Interviewer: The target is a HalOD1 output domain-containing protein from an unclassified Haladaptatus, possibly just one domain of it, and the binder is a nanobody.

The target sequence is MHNSPPGQKGTPTRITPEEASSVVSAVVAAVTKDNGTKPETTLYEAIDPDALEDLYEHGRQKVTFEYADHKVTIHPDKTVVASKLST

The starting nanobody is QVQLQESGGGLVQAGGSLRLSCAASGTLPRVNLMGWYRQAPGKERELVAGIISPNALAYADSVKGRFTISRDNAKNTVYLQMNSLKPEDTAVYYCAVLIRLSPPGRILKRYWGQGTQVTVSS

Folding the sequences together gives this model.
């Protein structure tokens, strides 16, 4: 598992399911760590957090979306990866 | 209160394509997720593709690059374009919606369609 310093361009930040209390909190944590500060944009403008939690309580899937100038990927094991968008 | 009408399943040869449709009607409060699940014999029902409000996309890894979910909000309809079909895609495909029923709470209810069979022959 590769752990690069947070905030570097082209180096994704990951939060494992053990590092956060929920998949929603893991998304916010991953973007905050990659960004260096808590984002101004609220998560529910990008993805409904209740639906996201429900989905991961009942299944294993890959979810991708954009949030606060980041590409966010949530893996089937609930690992969250955030990386800064190129432009 | 919610009715889901699925269509587009059938028998197709490997490498072929199918397009599934699911129209939702009835009393439709805010839809939190709409999409497709599938269940093959002897396996658990799994998400294939979904749209999570407002616009987030979910896909099973097994269908990445081959299936595309899209929607028509005016018709409350989602579509699943299935390309490069493989025998392992054989399953009953179910449309599903996740709807918030209570304004102050986080009470979500999932509704299922009747399912449509997709069979991919080798």
């Amino acid at each position: 598992m590769h752990n690069s310093p947070p905030g570097q361009k082209g180096t994704p930040t990951r939060i494992t399911p053990e590092e956060a209390s929920s998949v929603v909190s893991a998304v916010v944590a991953a973007v905050t760590k990659d960004n260096g500060t808590k984002p101004e944009t609220t998560l529910y403008e990008a993805i409904d957090p209740d639906a996201l939690e429900d989905l991961y309580e009942h299944g294993r899937q890959k979810v991708t979306f954009e949030y606060a100038d980041h590409k966010v990927t949530i893996h089937p094991d609930k690992t969250v990866v955030a990386s800064k968008l190129s432009t | 209160q919610v009715q889901l009408q699925e269509s587009g399943g059938g028998l197709v040869q490997a490498g072929g394509s199918l397009r599934l449709s699911c129209a939702a009607s009835g009393t439709l409060p805010r839809v939190n997720l709409m999409g497709w699940y599938r269940q093959a014999p002897g396996k658990e029902r799994e998400l294939v593709a979904g749209i999570i409000s407002p616009n987030a996309l979910a896909y099973a890894d097994s269908v990445k690059g081959r299936f595309t979910i899209s929607r028509d909000n005016a018709k409350n309809t989602v579509y699943l374009q299935m390309n490069s079909l493989k025998p392992e895609d054989t399953a009953v495909y179910y449309c599903a919606v996740l709807i918030r029923l209570s304004p102050p709470g986080r009470i979500l209810k999932r509704y299922w369609g009747q399912g449509t069979q997709v069979t991919v022959s080798s």

What is the site like?

Designer: On the target, it includes helical and loop residues from Tyr44 to Leu55 and a mostly strand segment from Gln61 to Phe65. Asp48, Asp50 and Asp54 supply negative charge, while Ile47, Leu55 and Val63 offer nonpolar surface. Numbering runs sequentially along each chain, without an antibody scheme. None of these binders has been made or assayed, so structures and outcomes alike are computed.

Interviewer: The first step pairs R30S with L98V. The binder's Arg30 has no stable contact, and its Leu98, in CDR3, rests against target Ala51 and Asp54. What happens?

Designer: Predicted affinity is essentially unchanged, so the start remains the working design. Neither new residue holds a contact, and binder Asn32 and Leu33 lose their packing. Valine is probably too short to reach the helix, at little apparent cost.

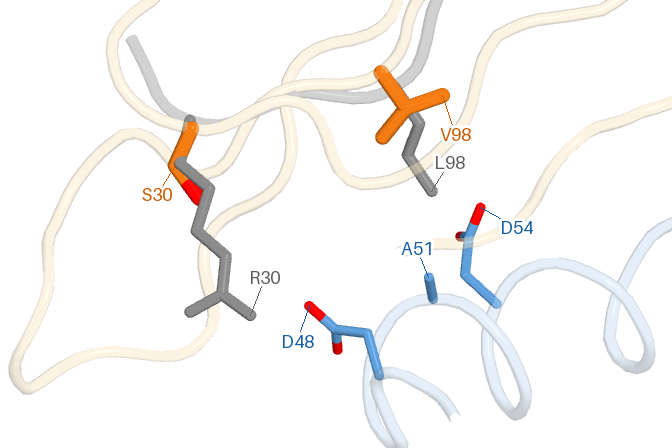
L98V and R30S with target Asp48, Ala51 and Asp54, showing old side chains in gray, new ones in orange and target residues in blue. Each close-up shows one of several predicted models, with close polar atoms joined by dashes; a bond that most other predictions lack is treated as absent in the text.

Interviewer: What about L57Y with L98Y? In CDR2, Leu57 makes a backbone hydrogen bond with target Thr64, and Leu98 has the same helix contacts.

Designer: The pair scores below the working design. Tyr57 only grazes Thr64, Tyr98 keeps Asp54 but not Ala51, and binder Ser53 trades its backbone bond with target Asp48 for a bond to Ala46. The bulky rings may shift the binder, though either could be responsible.

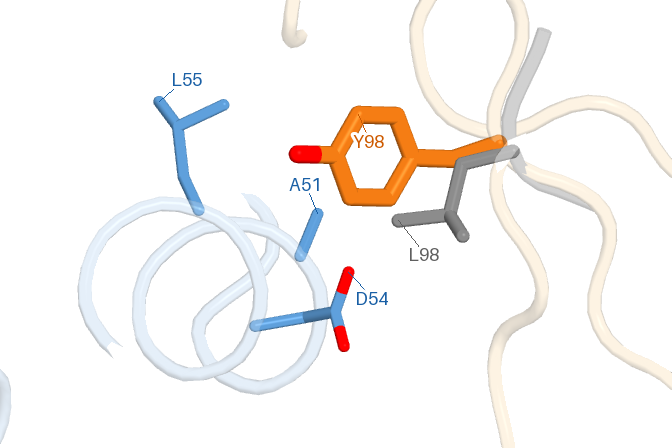
L98Y with target Ala51, Asp54 and Leu55.

Interviewer: Next, L57A changes that same Thr64 partner, and L108K replaces a CDR3 leucine lying against target Asp50.

Designer: Predicted affinity decreases sharply, and no reliable binding pose emerges. Lysine beside an aspartate sounds favorable, but either leucine may provide support that its replacement cannot. There are no trustworthy contacts to say which.

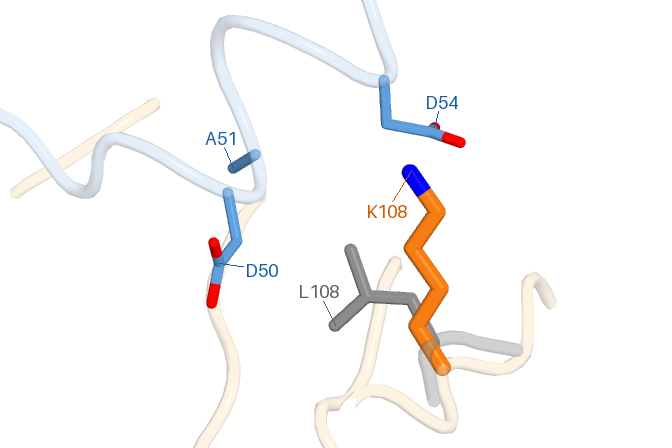
L108K overlaid on the earlier design's pose, with target Asp50, Ala51 and Asp54.

Interviewer: How do R30W and I52D fare? Arg30 is still free, while the binder's Ile52 sits against target Ile47 and Val63.

Designer: They score far below the working design, with the binder's placement uncertain. I suspect Asp52, which would bury a negative charge in a nonpolar patch near target Asp48, but the tryptophan cannot be cleared.

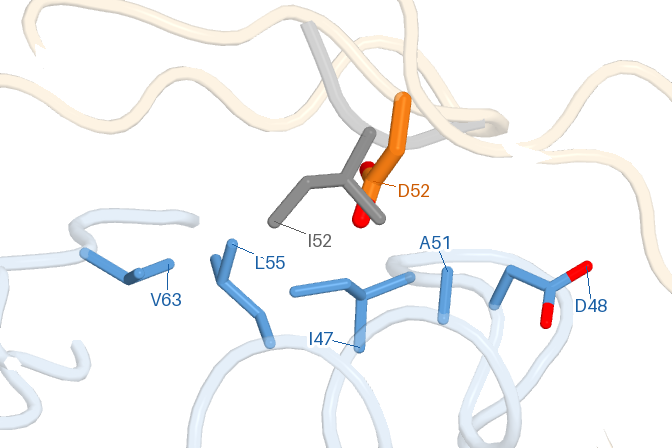
I52D overlaid on the earlier design's pose, with target Ile47, Asp48, Ala51, Leu55 and Val63.

Interviewer: And L33R alone? That CDR1 leucine touches target Leu55.

Designer: There is a large decrease in predicted affinity, and the complex has no dependable arrangement. Although the site is acidic, this position faces a hydrocarbon side chain, which probably cannot compensate for burying arginine's charge.

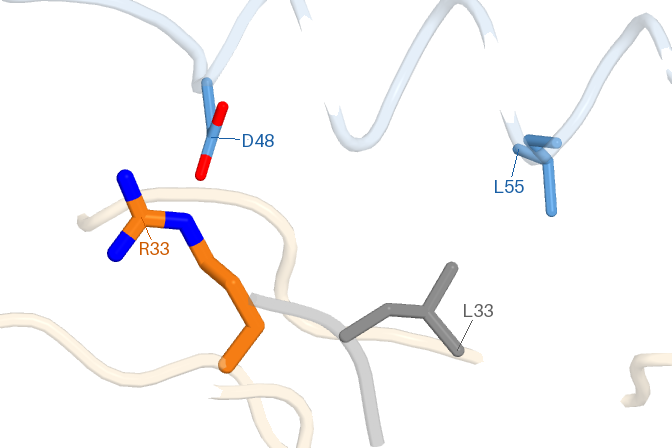
L33R with target Asp48 and Leu55.

Interviewer: Its neighbor Asn32 hydrogen-bonds to target Asp48 and packs against it. What does N32Y do?

Designer: It scores level with the working design and is not kept. Tyr32 lies against Asp48 and Ala51 without the hydrogen bond, and binder Arg106 loses its salt bridge to target Asp50. Added packing may offset the lost polar contacts.

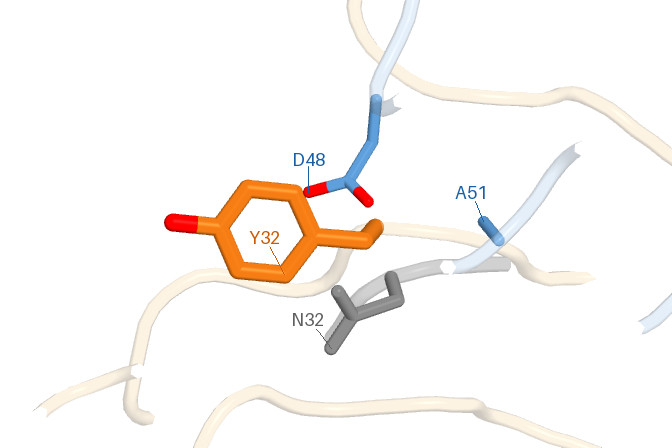
N32Y with target Asp48 and Ala51.

Interviewer: N55S changes a CDR2 asparagine with no lasting target contact. What is the result?

Designer: Predicted affinity increases, and the working design now carries N55S. Ser55 makes no lasting contact either, so the interface does not explain the gain. An effect on the loop's shape is possible, but that is a guess.

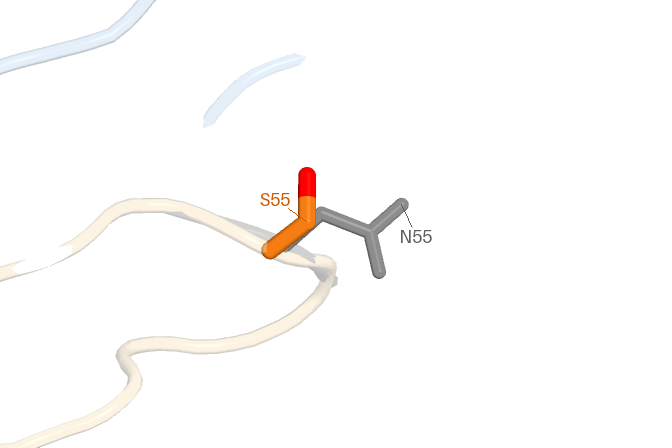
N55S, with no target residue near enough to draw.

Interviewer: Now L33F and A56G. Leu33 meets target Leu55, and the binder's Ala56 nestles against target Ile47 and Phe65.

Designer: This scores above the working design, and both mutations carry forward. Phe33 keeps the Leu55 contact, while Gly56 just brushes Ile47, Thr64 and Phe65. Binder Arg30 gains a salt bridge to target Asp48, and the binder's framework Leu47 leaves target Leu55. The ring may fill space better, or glycine may let CDR2 settle; this step cannot separate them.

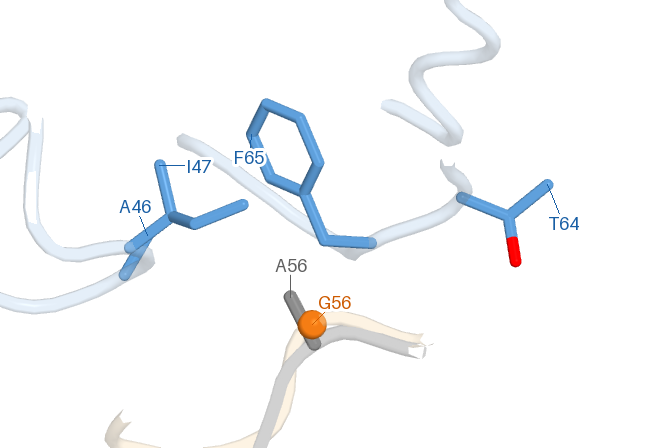
A56G with target Ala46, Ile47, Thr64 and Phe65.

Interviewer: Then come R30F and R100K. Arg30 now hydrogen-bonds to and lies against target Tyr44, besides bridging to Asp48. Arg100, in CDR3, forms salt bridges with target Asp48 and Asp50 and packs against the latter.

Designer: Predicted affinity holds steady, and neither is adopted. Phe30 hardly reaches Asp48, and Lys100 retains only the Asp50 bridge. Keeping a positive charge there may be enough.

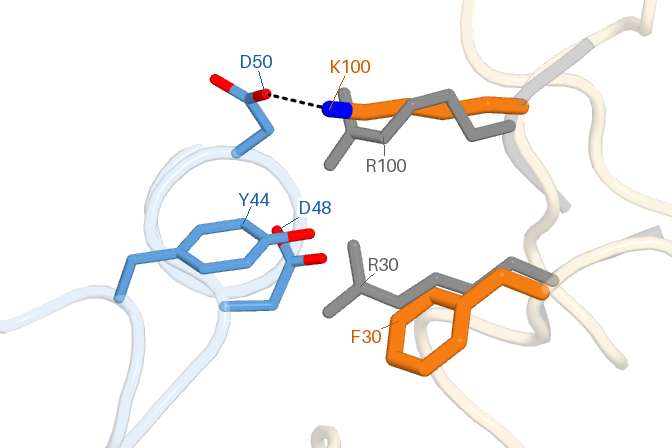
R100K and R30F with target Tyr44, Asp48 and Asp50.

Interviewer: What if R30L alone replaces that arginine beside target Tyr44 and Asp48?

Designer: It scores on a par with the working design, which stays. Leu30 has no persistent contact, and binder Leu47 returns to target Leu55. The arginine's interactions seem dispensable, perhaps because they are exposed to water.

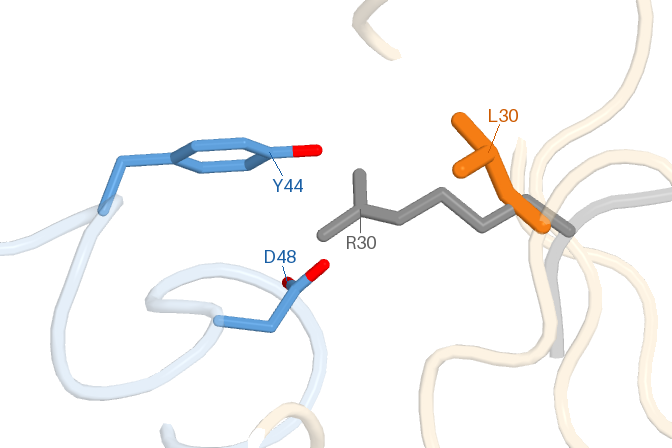
R30L with target Tyr44 and Asp48.

Interviewer: And L28I, at a CDR1 position with no regular partner on the target?

Designer: Predicted affinity shows no real change, so Leu28 stays. Ile28 also finds no partner, as might be expected of a conservative swap outside the interface. Binder Leu47 regains target Leu55, and binder Arg30 loses its Asp48 bridge.

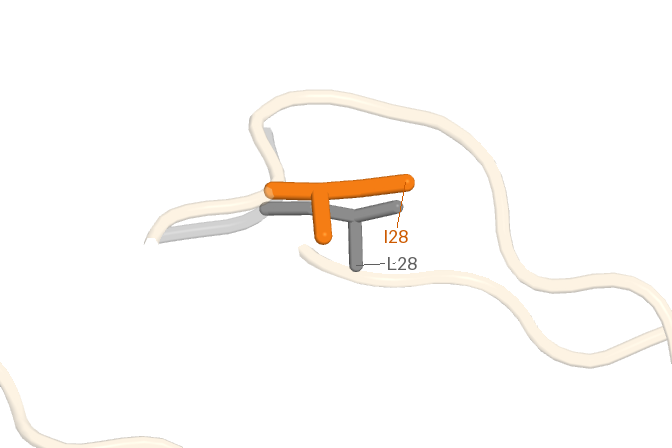
L28I, with no target residue within drawing range.

Interviewer: Consider I52V with S53A. Ile52 now touches target Ile47, Leu55 and Val63, and Ser53 bonds backbone to backbone with target Asp48.

Designer: The variant scores alongside the working design without replacing it. Val52 keeps only Ile47, while Ala53 preserves the backbone bond, which needs no hydroxyl. Binder Leu47 and Arg30 shift as in the previous step. A smaller side chain seems acceptable at 52 when it stays nonpolar.

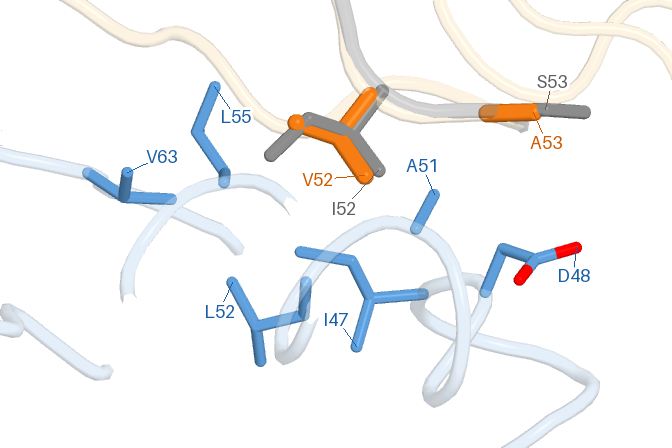
I52V and S53A with target Ile47, Asp48, Ala51, Leu52, Leu55 and Val63.

Interviewer: What about N32A and P54V? Asn32 has its hydrogen bond and packing with target Asp48, and the binder's Pro54 rests on target Ala46 and Ile47.

Designer: Predicted affinity increases, and both join the working design. Ala32 still touches Asp48, and Val54 packs against Ala46 and forms a backbone hydrogen bond with it. Binder Leu47 regains target Leu55, while binder Arg30 loses its bridge and Arg100 its packing on Asp50. Valine has the backbone NH that proline lacks, a plausible source of the gain, though neither mutation is isolated.

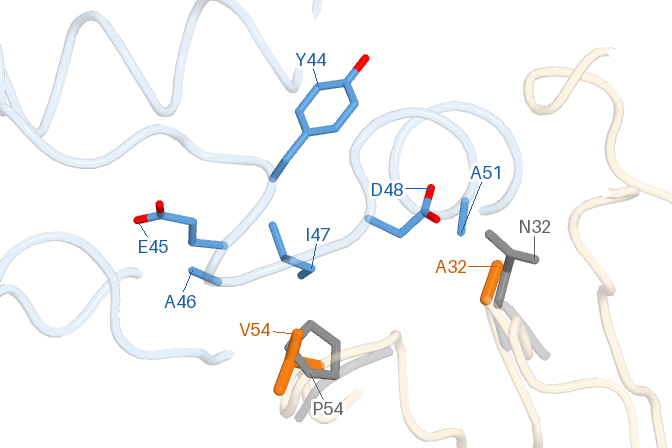
P54V and N32A with target Tyr44, Glu45, Ala46, Ile47, Asp48 and Ala51.

Interviewer: V54Y then replaces the valine that bonds to and packs on target Ala46. How does it compare?

Designer: It scores about even, and valine stays. Tyr54 holds no stable contact, binder Ser53 bonds differently to the backbone of target Asp48, and binder Leu98 leaves target Asp54. The contacts do not explain the tie, which cautions against giving the Ala46 bond too much credit.

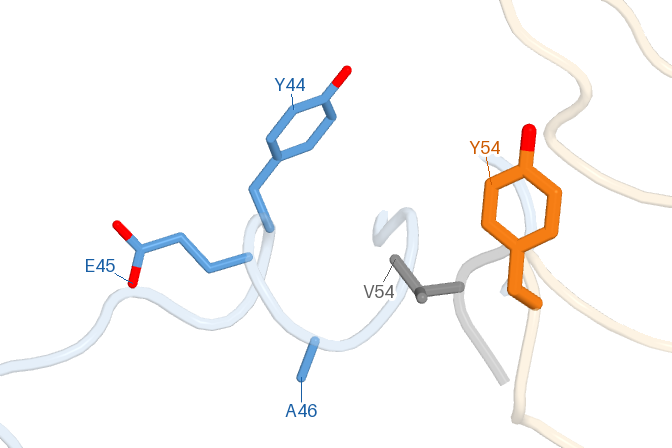
V54Y with target Tyr44, Glu45 and Ala46.

Interviewer: Next are F33L and Y59R. Phe33 sits on target Leu55, and Tyr59 pairs its backbone with target Lys62.

Designer: Predicted affinity stays about the same, so neither is retained. Both contacts survive. Binder Ile52 moves from target Val63 toward Ala51 and Leu52, while binder Ser53 and Val54 lose their backbone pairing and Ser53 bonds to target Ala46 instead. Leucine seems adequate at 33, and 59 may work mainly through its backbone.

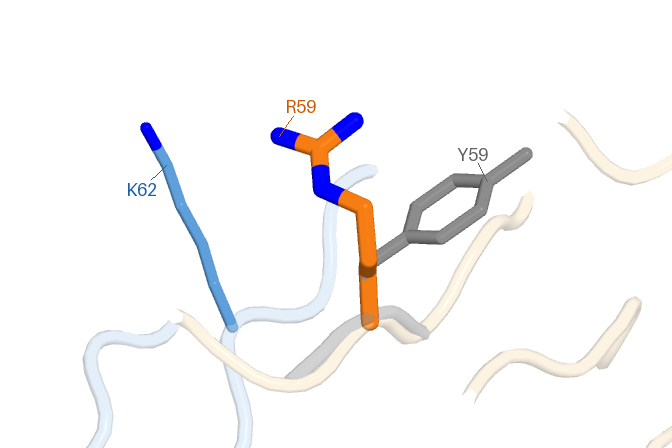
Y59R with target Lys62.

Interviewer: And S53G with I107G? Ser53 has its backbone bond to target Asp48, while Ile107 in CDR3 makes no consistent contact.

Designer: They score neither above nor below the working design, which stands. Gly53 only skims target Ala46 and Ile47, and Gly107 stays free. Binder Arg30 bonds to the backbone of target Tyr44, and Ile52 again swaps Val63 for Ala51 and Leu52. Those new contacts may compensate for the missing bond.

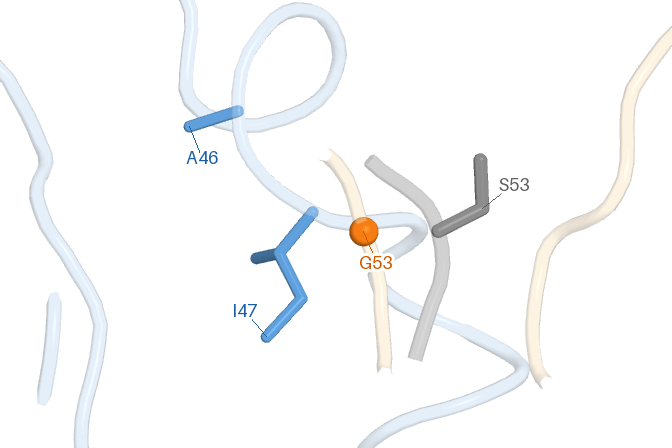
S53G with target Ala46 and Ile47.

Interviewer: What follows from L57F and A58N? Leu57 bonds to the backbone of target Thr64, and the binder's Ala58 lightly touches target Leu55, Gln61, Lys62 and Val63.

Designer: Predicted affinity decreases steeply. Asn58 packs against Val63, but Phe57 loses the backbone bond and scarcely meets Thr64. Binder Val54 parts from target Ala46, and binder Leu47 from target Leu55. The larger residues may pry CDR2 off the strand. Every replacement of Leu57 scores lower, though always with a second mutation present.

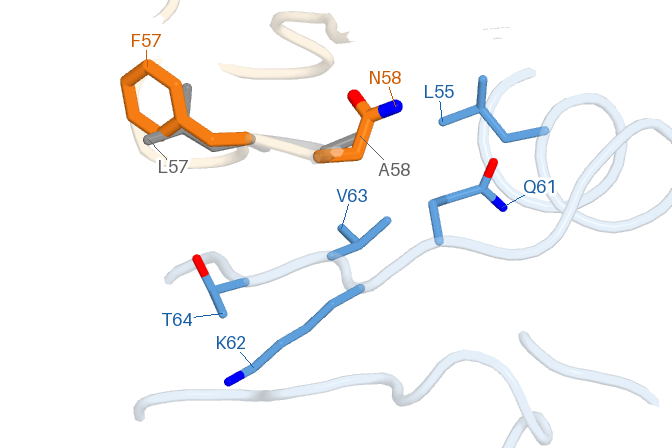
A58N and L57F with target Leu55, Gln61, Lys62, Val63 and Thr64.

Interviewer: How about G56S with R110K? Gly56 brushes target Ile47, Thr64 and Phe65, and Arg110 in CDR3 forms a salt bridge with target Asp54.

Designer: This scores far below the working design. Ser56 presses against Ile47, and Lys110 loses the bridge. Binder Ser53 and Val54 lose their backbone bonds, with Ser53 now just packing on target Asp48 and Val54 leaving Ala46. Serine may crowd the loop, lysine may fall short of Asp54, or both.

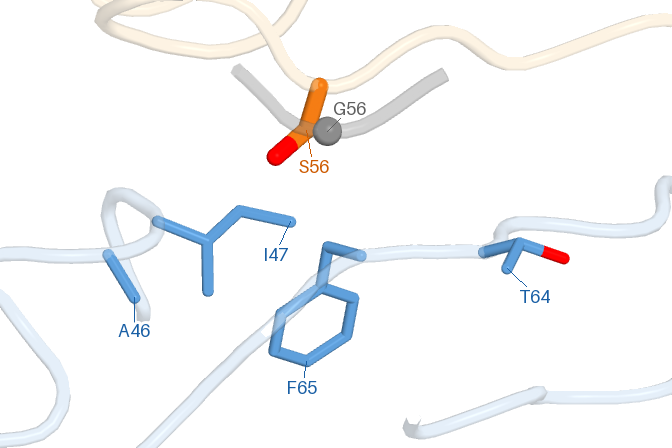
G56S with target Ala46, Ile47, Thr64 and Phe65.

Interviewer: Which design comes out best overall?

Designer: The one carrying N32A, L33F, P54V, N55S and A56G. It scores far above the start, and its interface is confidently predicted.

Its sequence is QVQLQESGGGLVQAGGSLRLSCAASGTLPRVAFMGWYRQAPGKERELVAGIISVSGLAYADSVKGRFTISRDNAKNTVYLQMNSLKPEDTAVYYCAVLIRLSPPGRILKRYWGQGTQVTVSS

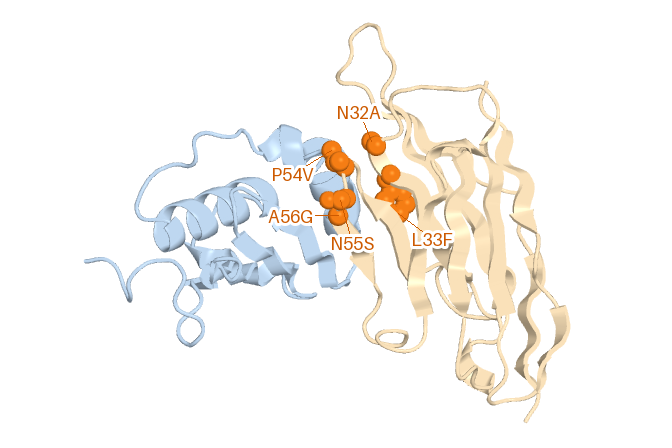
The whole final complex, with the target pale blue, the binder pale orange and side chains that differ from the start as orange spheres.

Interviewer: So what does this target want from a binder?

Designer: The predictions favor a CDR2 that lies close along the target's backbone, with binder Ser53, Val54, Leu57 and Tyr59 bonding to target Asp48, Ala46, Thor64 and Lys62 respectively. They favor leucine at 57 and small residues around it: serine at 55, glycine at 56 and alanine at 58.

Nonpolar side chains suit the target's Ile47, Leu55 and Val63 patch: phenylalanine or leucine at binder position 33, isoleucine or valine at 52, and the framework Leu47. In CDR3, Arg100 meets target Asp48 and Asp50, and Arg110 meets Asp54, with Leu98 and Leu108 packing alongside. Lysine appears tolerable at 100 but is doubtful at 110. Binder positions 30 and 32 are permissive, and binder Lys64 remains near target Lys62, a possible repulsion that no step addresses.

Above all, the predictions argue against charge at 33 and, from paired mutations only, against charge at 52 or added bulk at 56 to 58.